Tuning a nanobody against a Rhodothermales HEPN domain protein

The starting design is a 114-residue nanobody that rests all three CDR loops on a helical face of its target, a HEPN domain-containing protein from Rhodothermales. Every structure here is a computer model, and every binding outcome is a prediction drawn from such models.

Target: MSETSKSGEDPTEALLQKANQALDDASYLLEDDRVEAAMNRAYYAAFHAARAALLTEGEEPTSHAGILSRFSYHFVRTGRISEEVGKVLARAETDRNRADYDAFSVFEIQAAEDLVGDVSQFIEAVGQVIKNHRE

Starting nanobody: QVQLVESGGGLVQAEGSLRLSCLVSGDITTLHLMGWYRQAPGKQREFVARITFNGAANYADSVRGRFTISKDNSKKTLYLQMGSLQPEDTAVYYCRLYSSSGYWGQGTQVTVSS

The two are predicted to dock like this:
């Protein structure tokens, strides 16, 4: 019988895998100069990582605002994740909302590149928090 | 803070090779999304190559097949192997760690003579 992958049985690890996949997709989209798509995928990467972290606290908020609020409460205000790294989640949502709802917004490739870089750092910090929780 | 320092530039004849290095230091655990840019005199800085945290690489069309980007996390170093160099590759080469904090190296001069 086929063996189950490690990420397929653990919802926290599954969310981290989704985060890493979304980050890889964002990087690929930058190659094609797909700026708004890359920013959308970068936000999703950060979003899934934040959900993974919140699962370690027994929380599953169902709204983006809830995720931002509870992540800040459990991880940023406690110093488990620095304010600078934690800001990335809110900035990614703001940039995605502008891209989705502002018909006249224009985003340069550099903004998407910077967001993808910031999100990869965010995901690494979340991964460390999850690892520390399980020890 | 993070600091980036390029090295390995110099004068090389056409068809020659050079390997650039970018040492990353400071408060950083993993080399995230990183890249190389170049700026020839009187021109705007242009993209050369980018590498993701997973090692996937992307290149400008003008260097595809001739340049190779790579990294070594244990040494905190980004590399650019440049082959089949042409005079058009003459520029100051900069490494970049992608971040809203704007981390760039100071640049290293590459001069390709005919």
């Amino acid at each position: 019988m086929s063996e189950t992958s490690k990420s397929g049985e653990d919802p926290t690890e599954a969310l981290l895998q989704k985060a890493n996949q979304a980050l890889d997709d964002a990087s690929y989209l930058l190659e094609d100069d797909r700026v708004e798509a890359a920013m959308n995928r970068a936000y999703y990467a950060a979003f899934h990582a934040a959900r993974a972290a919140l699962l370690t606290e027994g929380e599953e908020p169902t709204s983006h605002a809830g995720i931002l609020s509870r992540f800040s409460y459990h991880f940023v205000r406690t110093g488990r994740i620095s304010e600078e790294v934690g800001k990335v989640l809110a900035r990614a949502e703001t940039d995605r909302n502008r891209a989705d709802y502002d018909a006249f917004s224009v985003f340069e490739i550099q903004a998407a590149e910077d967001l993808v870089g910031d999100v990869s750092q965010f995901i690494e910090a979340v991964g460390q928090v999850i690892k520390n929780h399980r020890e | 803070q993070v600091q980036l320092v390029e090295s390995g530039g110099g004068l090389v004849q056409a068809e020659g090779s050079l390997r650039l290095s970018c040492l990353v230091s400071g408060d950083i655990t993993t080399l995230h999304l990183m890249g190389w840019y170049r700026q020839a005199p009187g021109k705007q800085r242009e993209f050369v190559a980018r590498i993701t945290f997973n090692g996937a690489a992307n290149y400008a069309d003008s260097v595809r097949g001739r340049f190779t980007i790579s990294k070594d996390n244990s040494k905190k170093t980004l590399y650019l192997q440049m082959g089949s160099l042409q005079p058009e590759d003459t520029a100051v080469y900069y490494c970049r760690l992608y971040s809203s904090s704007g981390y760039w190296g100071q640049g290293t001069q590459v001069t390709v003579s005919s």

Numbering runs sequentially along each chain, without an antibody scheme. In CDR1, Thr29, Thr30 and His32 hydrogen-bond to the target's Glu124. CDR2 reaches target Leu23, Asp24 and Glu31, and its Arg50 forms a salt bridge with Glu113. CDR3 meets an acidic patch of Glu113, Asp114 and Asp118. All swaps are in the nanobody, and each mutant is compared with the baseline, the best design so far.

Up, down or flat: where does T29M + L33A send predicted binding? Far down. Methionine cannot replace Thr29's hydroxyl bond to target Glu124, and alanine offers less than Leu33 to pack against Val116. Either loss might explain why the mutant finds no reliable pose.

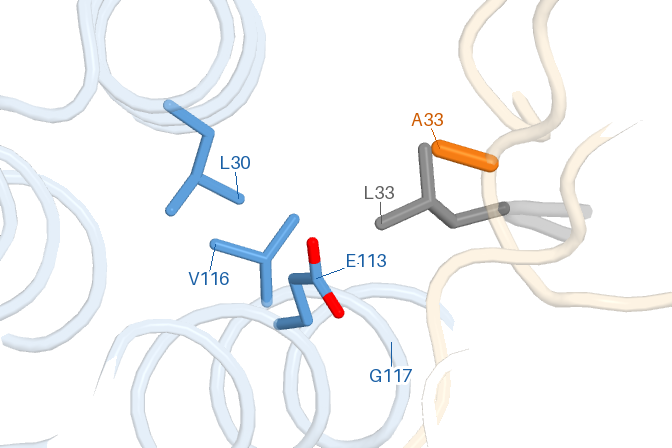
L33A near target Leu30, Glu113, Val116 and Gly117, with the old side chain gray, the new one orange and the target blue. Throughout, dashed lines are the polar contacts of just the one model drawn; the description keeps to bonds found in a majority of the models.

Does N54P + S100E make the modeled binder stickier? No, less sticky, and its placement is uncertain. Asn54 hydrogen-bonds to target Asp24, and Ser100 to Arg91 and Asp118. Proline has no donor to offer, while glutamate may be repelled by Asp118.

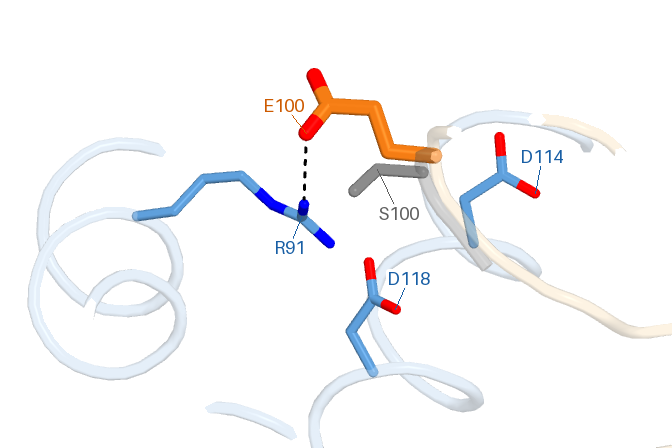
S100E with target Arg91, Asp114 and Asp118.

Should Y98F + S100N be avoided? Yes, predicted binding drops sharply. Tyr98, which lies against target Glu113, loses its hydroxyl, and the longer asparagine may not fit Ser100's bonding geometry. With no dependable model of the complex, the cause stays open.

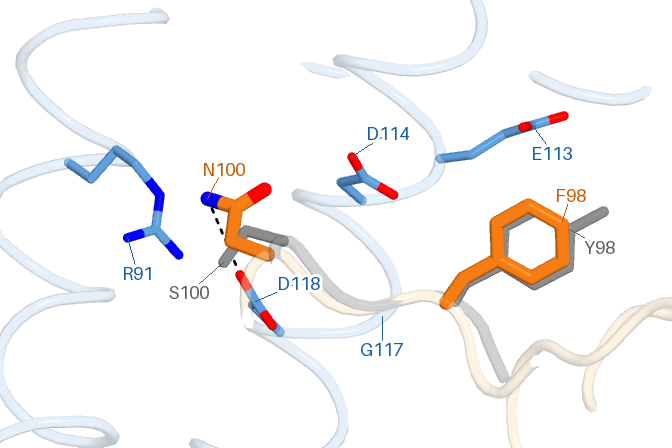
S100N and Y98F with target Arg91, Glu113, Asp114 and Asp118.

Does computed binding rise, fall or hold with F53Q + Y98L? It rises, making this the baseline. Gln53 keeps Phe53's contact with target Leu23, reaches Glu124 and hydrogen-bonds to Ser120, as a phenyl ring cannot. Leu98 only grazes the target. Leu33's backbone gains a bond to Ser120, and Arg50 trades its Glu113 salt bridge for a bond to Ser27's backbone. These gains seem to outweigh the hydrogen bonds lost by His32 and Ser99.

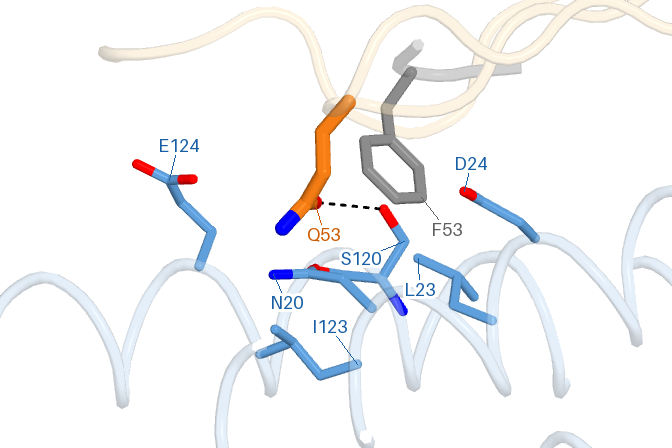
F53Q with target Leu23, Ser120 and Glu124.

Is R50I + N58T expected to be stickier? No, much less sticky, with no trustworthy pose. Arg50 and Asn58 both hydrogen-bond to target Ser27. Isoleucine's side chain cannot do so, and threonine may fall short.

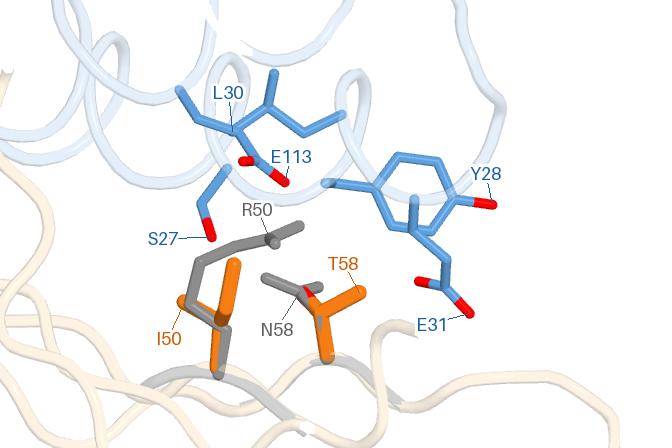
N58T and R50I, laid onto the baseline's pose, with target Ser27, Tyr28 and Leu30.

Is L33V + S99D a pair to avoid? Yes, modeled binding falls steeply and the docking is unresolved. Valine shortens Leu33, which covers target Val116 and Gly117. Ser99 only brushes Asp114 and Asp118, but an aspartate there would plausibly repel them.

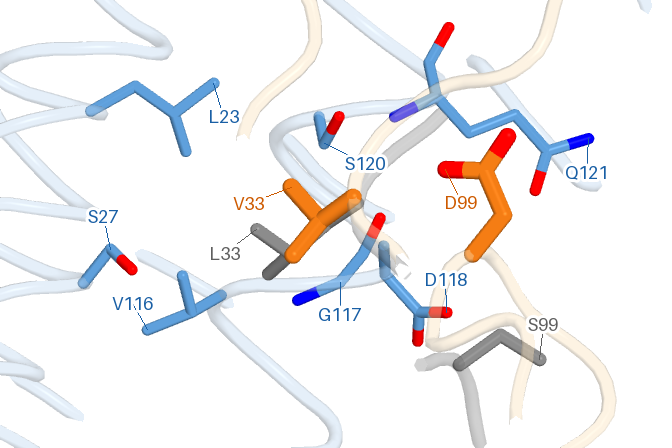
L33V and S99D, laid onto the baseline's pose, with target Val116, Gly117 and Asp118.

Which way does N54T + A56K move predicted binding? Up, and both swaps carry forward. Thr54 keeps Asn54's contact with target Asn20 and adds a hydrogen bond to Asp24. Lys56 rests against Asp24 as alanine did, without a salt bridge. Gln53 also gains a bond to Asn20, and Ser99 regains one to Asp118.

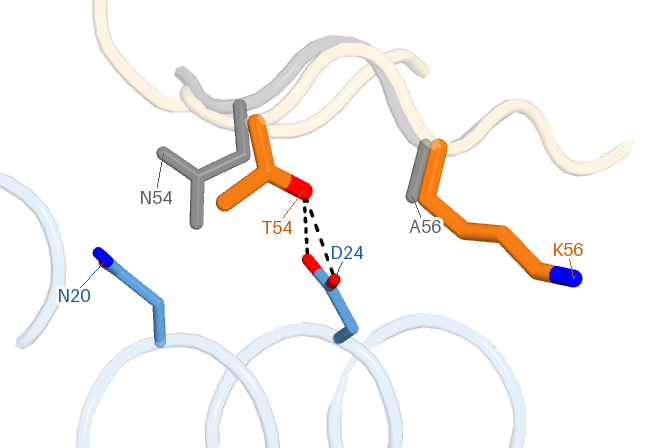
N54T and A56K with target Asn20 and Asp24.

Does T52R + L98Y tighten the predicted grip? No, it loosens it greatly. Arg52 gives up Thr52's hydrogen bond to target Asp24 and forms a salt bridge with Glu31, while Tyr98 settles against Glu113. Arg50 returns to Glu113, and the bonds to Ser27's backbone and from Leu33 to Ser120 disappear. The bulky arginine may be pushing the binder out of position.

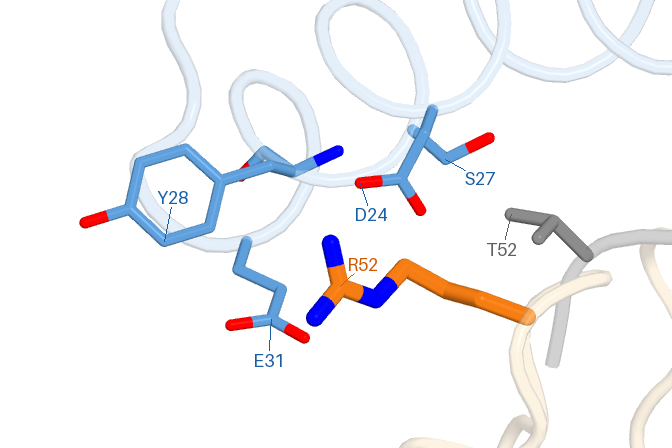
T52R with target Asp24, Ser27, Tyr28 and Glu31.

Should K56A + L98Y be avoided? No, it boosts predicted binding and becomes the baseline. Ala56 still touches target Asp24, so the lysine seems dispensable. Tyr98 packs against Glu113, which leucine hardly reached, and Arg96 packs there too, although Ser99 loses its Asp118 bond. Tyrosine's presence here points to Arg52 as the previous mutant's problem.

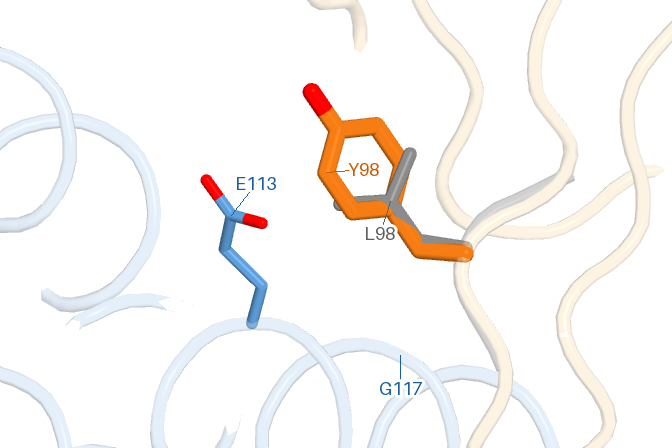
L98Y with target Glu113 and Gly117.

Up, down or flat: what is the forecast for H32N + Y98L? About flat, so the baseline stays. Asn32 keeps His32's contact with target Ser120 but loses Gln121. Leucine this time does pack against Glu113, and Asn58 gains contact with Tyr28. Both swapped positions appear to have some latitude.

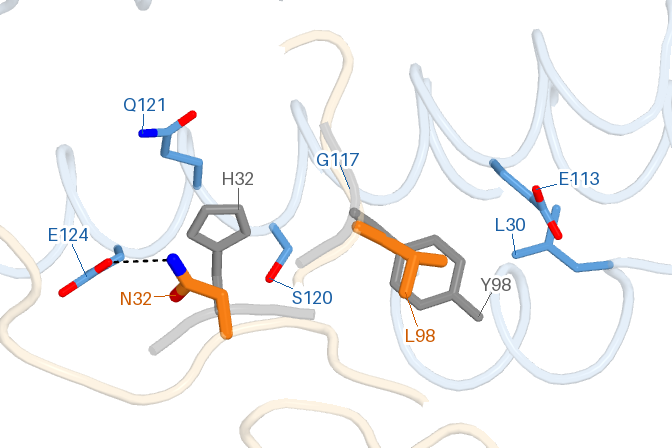
H32N and Y98L with target Glu113, Ser120 and Gln121.

Does R50L + A56P make a stickier binder in the model? No, a far less sticky one, whose position is unclear. Leucine might mimic Arg50's packing on target Leu30, but not its bonds to Ser27. Proline could also distort the loop beside Asp24.

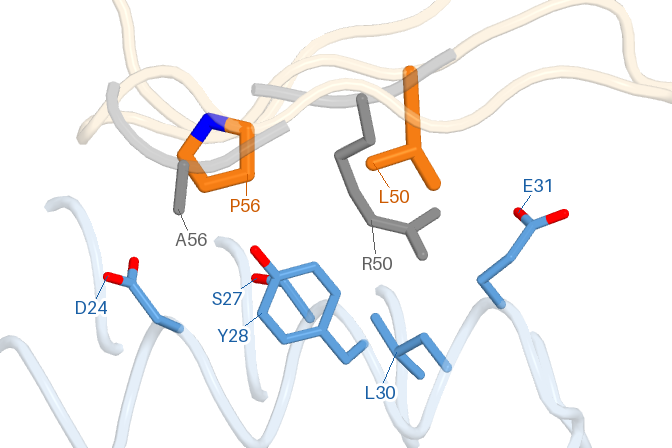
R50L and A56P with target Asp24, Ser27 and Leu30.

Is T52R + T54N best avoided? Yes, predicted binding plunges and no convincing pose emerges. Both threonines hydrogen-bond to target Asp24, so this pair disturbs that anchor twice. Arginine's opposite charge seems a poor substitute for a small, well-placed hydroxyl.

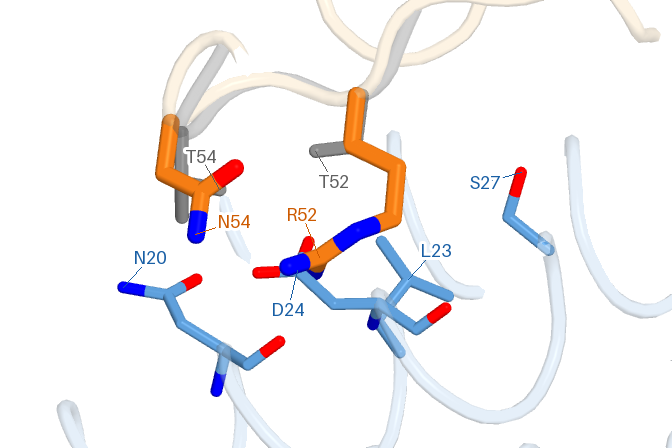
T52R and T54N, laid onto the baseline's pose, with target Asn20 and Asp24.

Does Y98K + S99A raise, lower or preserve computed binding? It lowers it greatly, leaving the arrangement in doubt. Lysine might be expected to suit target Glu113, but it removes the ring that packs there. Ser99 makes only slight contact, so the contacts say little about alanine's role.

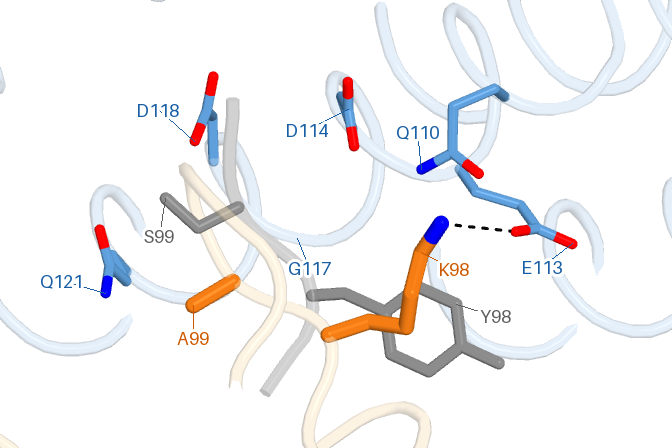
Y98K and S99A with target Glu113, Asp114 and Asp118.

Would Y98R + S99D be stickier? No, it is predicted to be far weaker and cannot be placed reliably. Another positive side chain replaces the ring against target Glu113, while Asp99 brings negative charge toward Asp114 and Asp118. Either could be responsible.

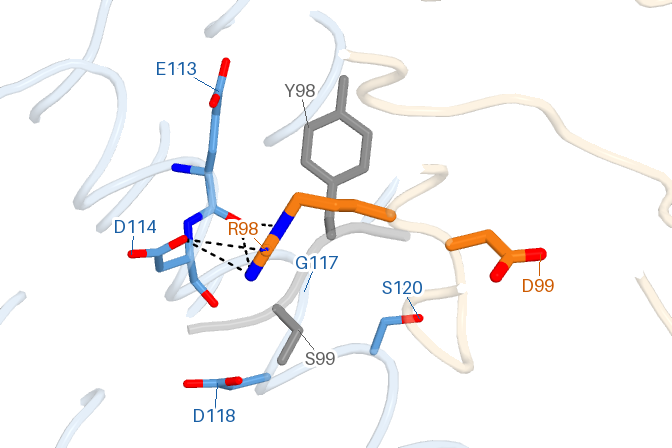
Y98R and S99D with target Glu113, Asp114 and Asp118.

Should a designer steer clear of Q53Y + T54N? Yes, expected binding drops a long way. Tyr53 only skims target Ser120, where glutamine made a hydrogen bond, and Asn54 barely reaches Asp24. Leu33 loses its Ser120 bond, and Arg50 gives up a Ser27 bond while returning to Glu113. The ring is the likelier culprit, since an earlier baseline accommodated Asn54.

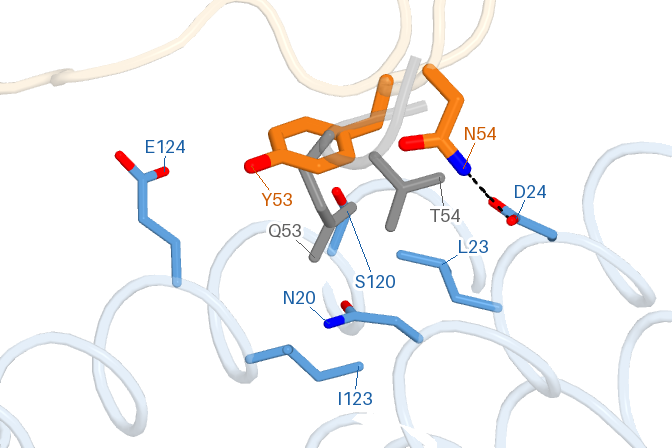
Q53Y and T54N with target Asn20, Asp24, Ser120 and Glu124.

Up, down or flat: how does Q53N + Y98N affect predicted binding? Sharply down, without a settled pose. Asn53 keeps the amide but is one carbon shorter, perhaps too short to reach target Ser120. Asn98 offers much less surface to Glu113.

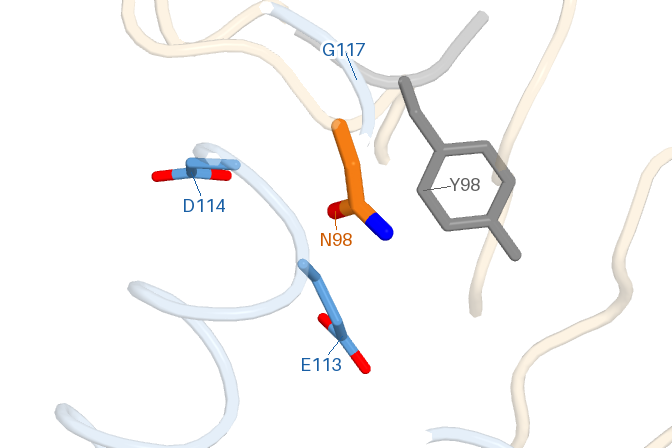
Y98N with target Glu113, Asp114 and Gly117.

Does R50A + S100G add stickiness? No, predicted binding is much weaker and the pose is uncertain. Alanine removes the side chain that reaches target Ser27 and Leu30. Glycine removes the hydroxyl bonded to Asp118 and may loosen CDR3.

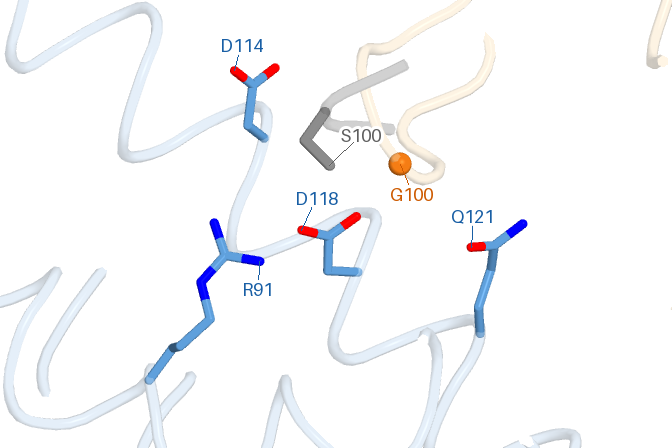
S100G with target Arg91, Asp114 and Asp118.

The best design is the baseline reached with K56A + L98Y. Those swaps restore starting residues, so it differs from the start only by F53Q + N54T. It is predicted to bind far better, with a confidently modeled interface.

Final nanobody: QVQLVESGGGLVQAEGSLRLSCLVSGDITTLHLMGWYRQAPGKQREFVARITQTGAANYADSVRGRFTISKDNSKKTLYLQMGSLQPEDTAVYYCRLYSSSGYWGQGTQVTVSS

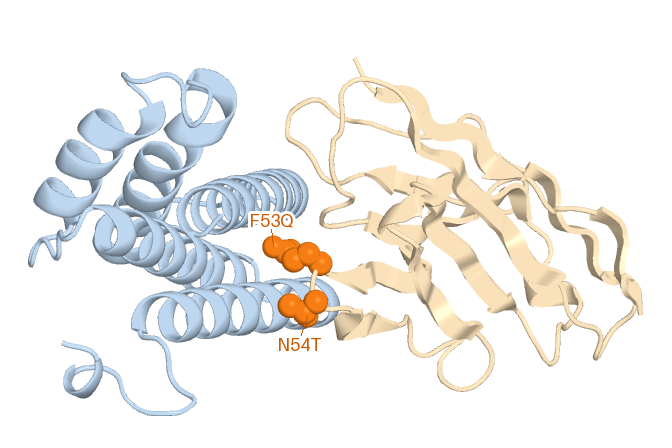
The whole final complex, with the target pale blue, the binder pale orange and side chains that differ from the start as orange spheres.

The predictions favor well-placed hydrogen bonds supported by packing. In CDR2, they favor small hydroxyl side chains, Thr52 and Thr54, at target Asp24, a long amide, Gln53, at Ser120, and Arg50 and Asn58 at Ser27. In CDR1, Leu33 covers Val116 and Gly117 and bonds to Ser120 through its backbone, while Thr30 holds Glu124. In CDR3, Arg96 supplies a salt bridge to Glu113, Tyr98 packs beside it, and Ser100 bonds to Asp118. Binder positions 32 and 56 look more forgiving, and leucine can serve at 98.

The predictions disfavor mutants that replace Arg50 or Ser100, shrink Leu33, or put arginine at 52, a ring at 53, a positive charge at 98 or aspartate at 99. Because the swaps all come in pairs, these individual preferences are inferences. Even on this acidic surface, extra positive charge is no shortcut: the modeled gains accompany side chains of the right length and hydrogen-bonding ability.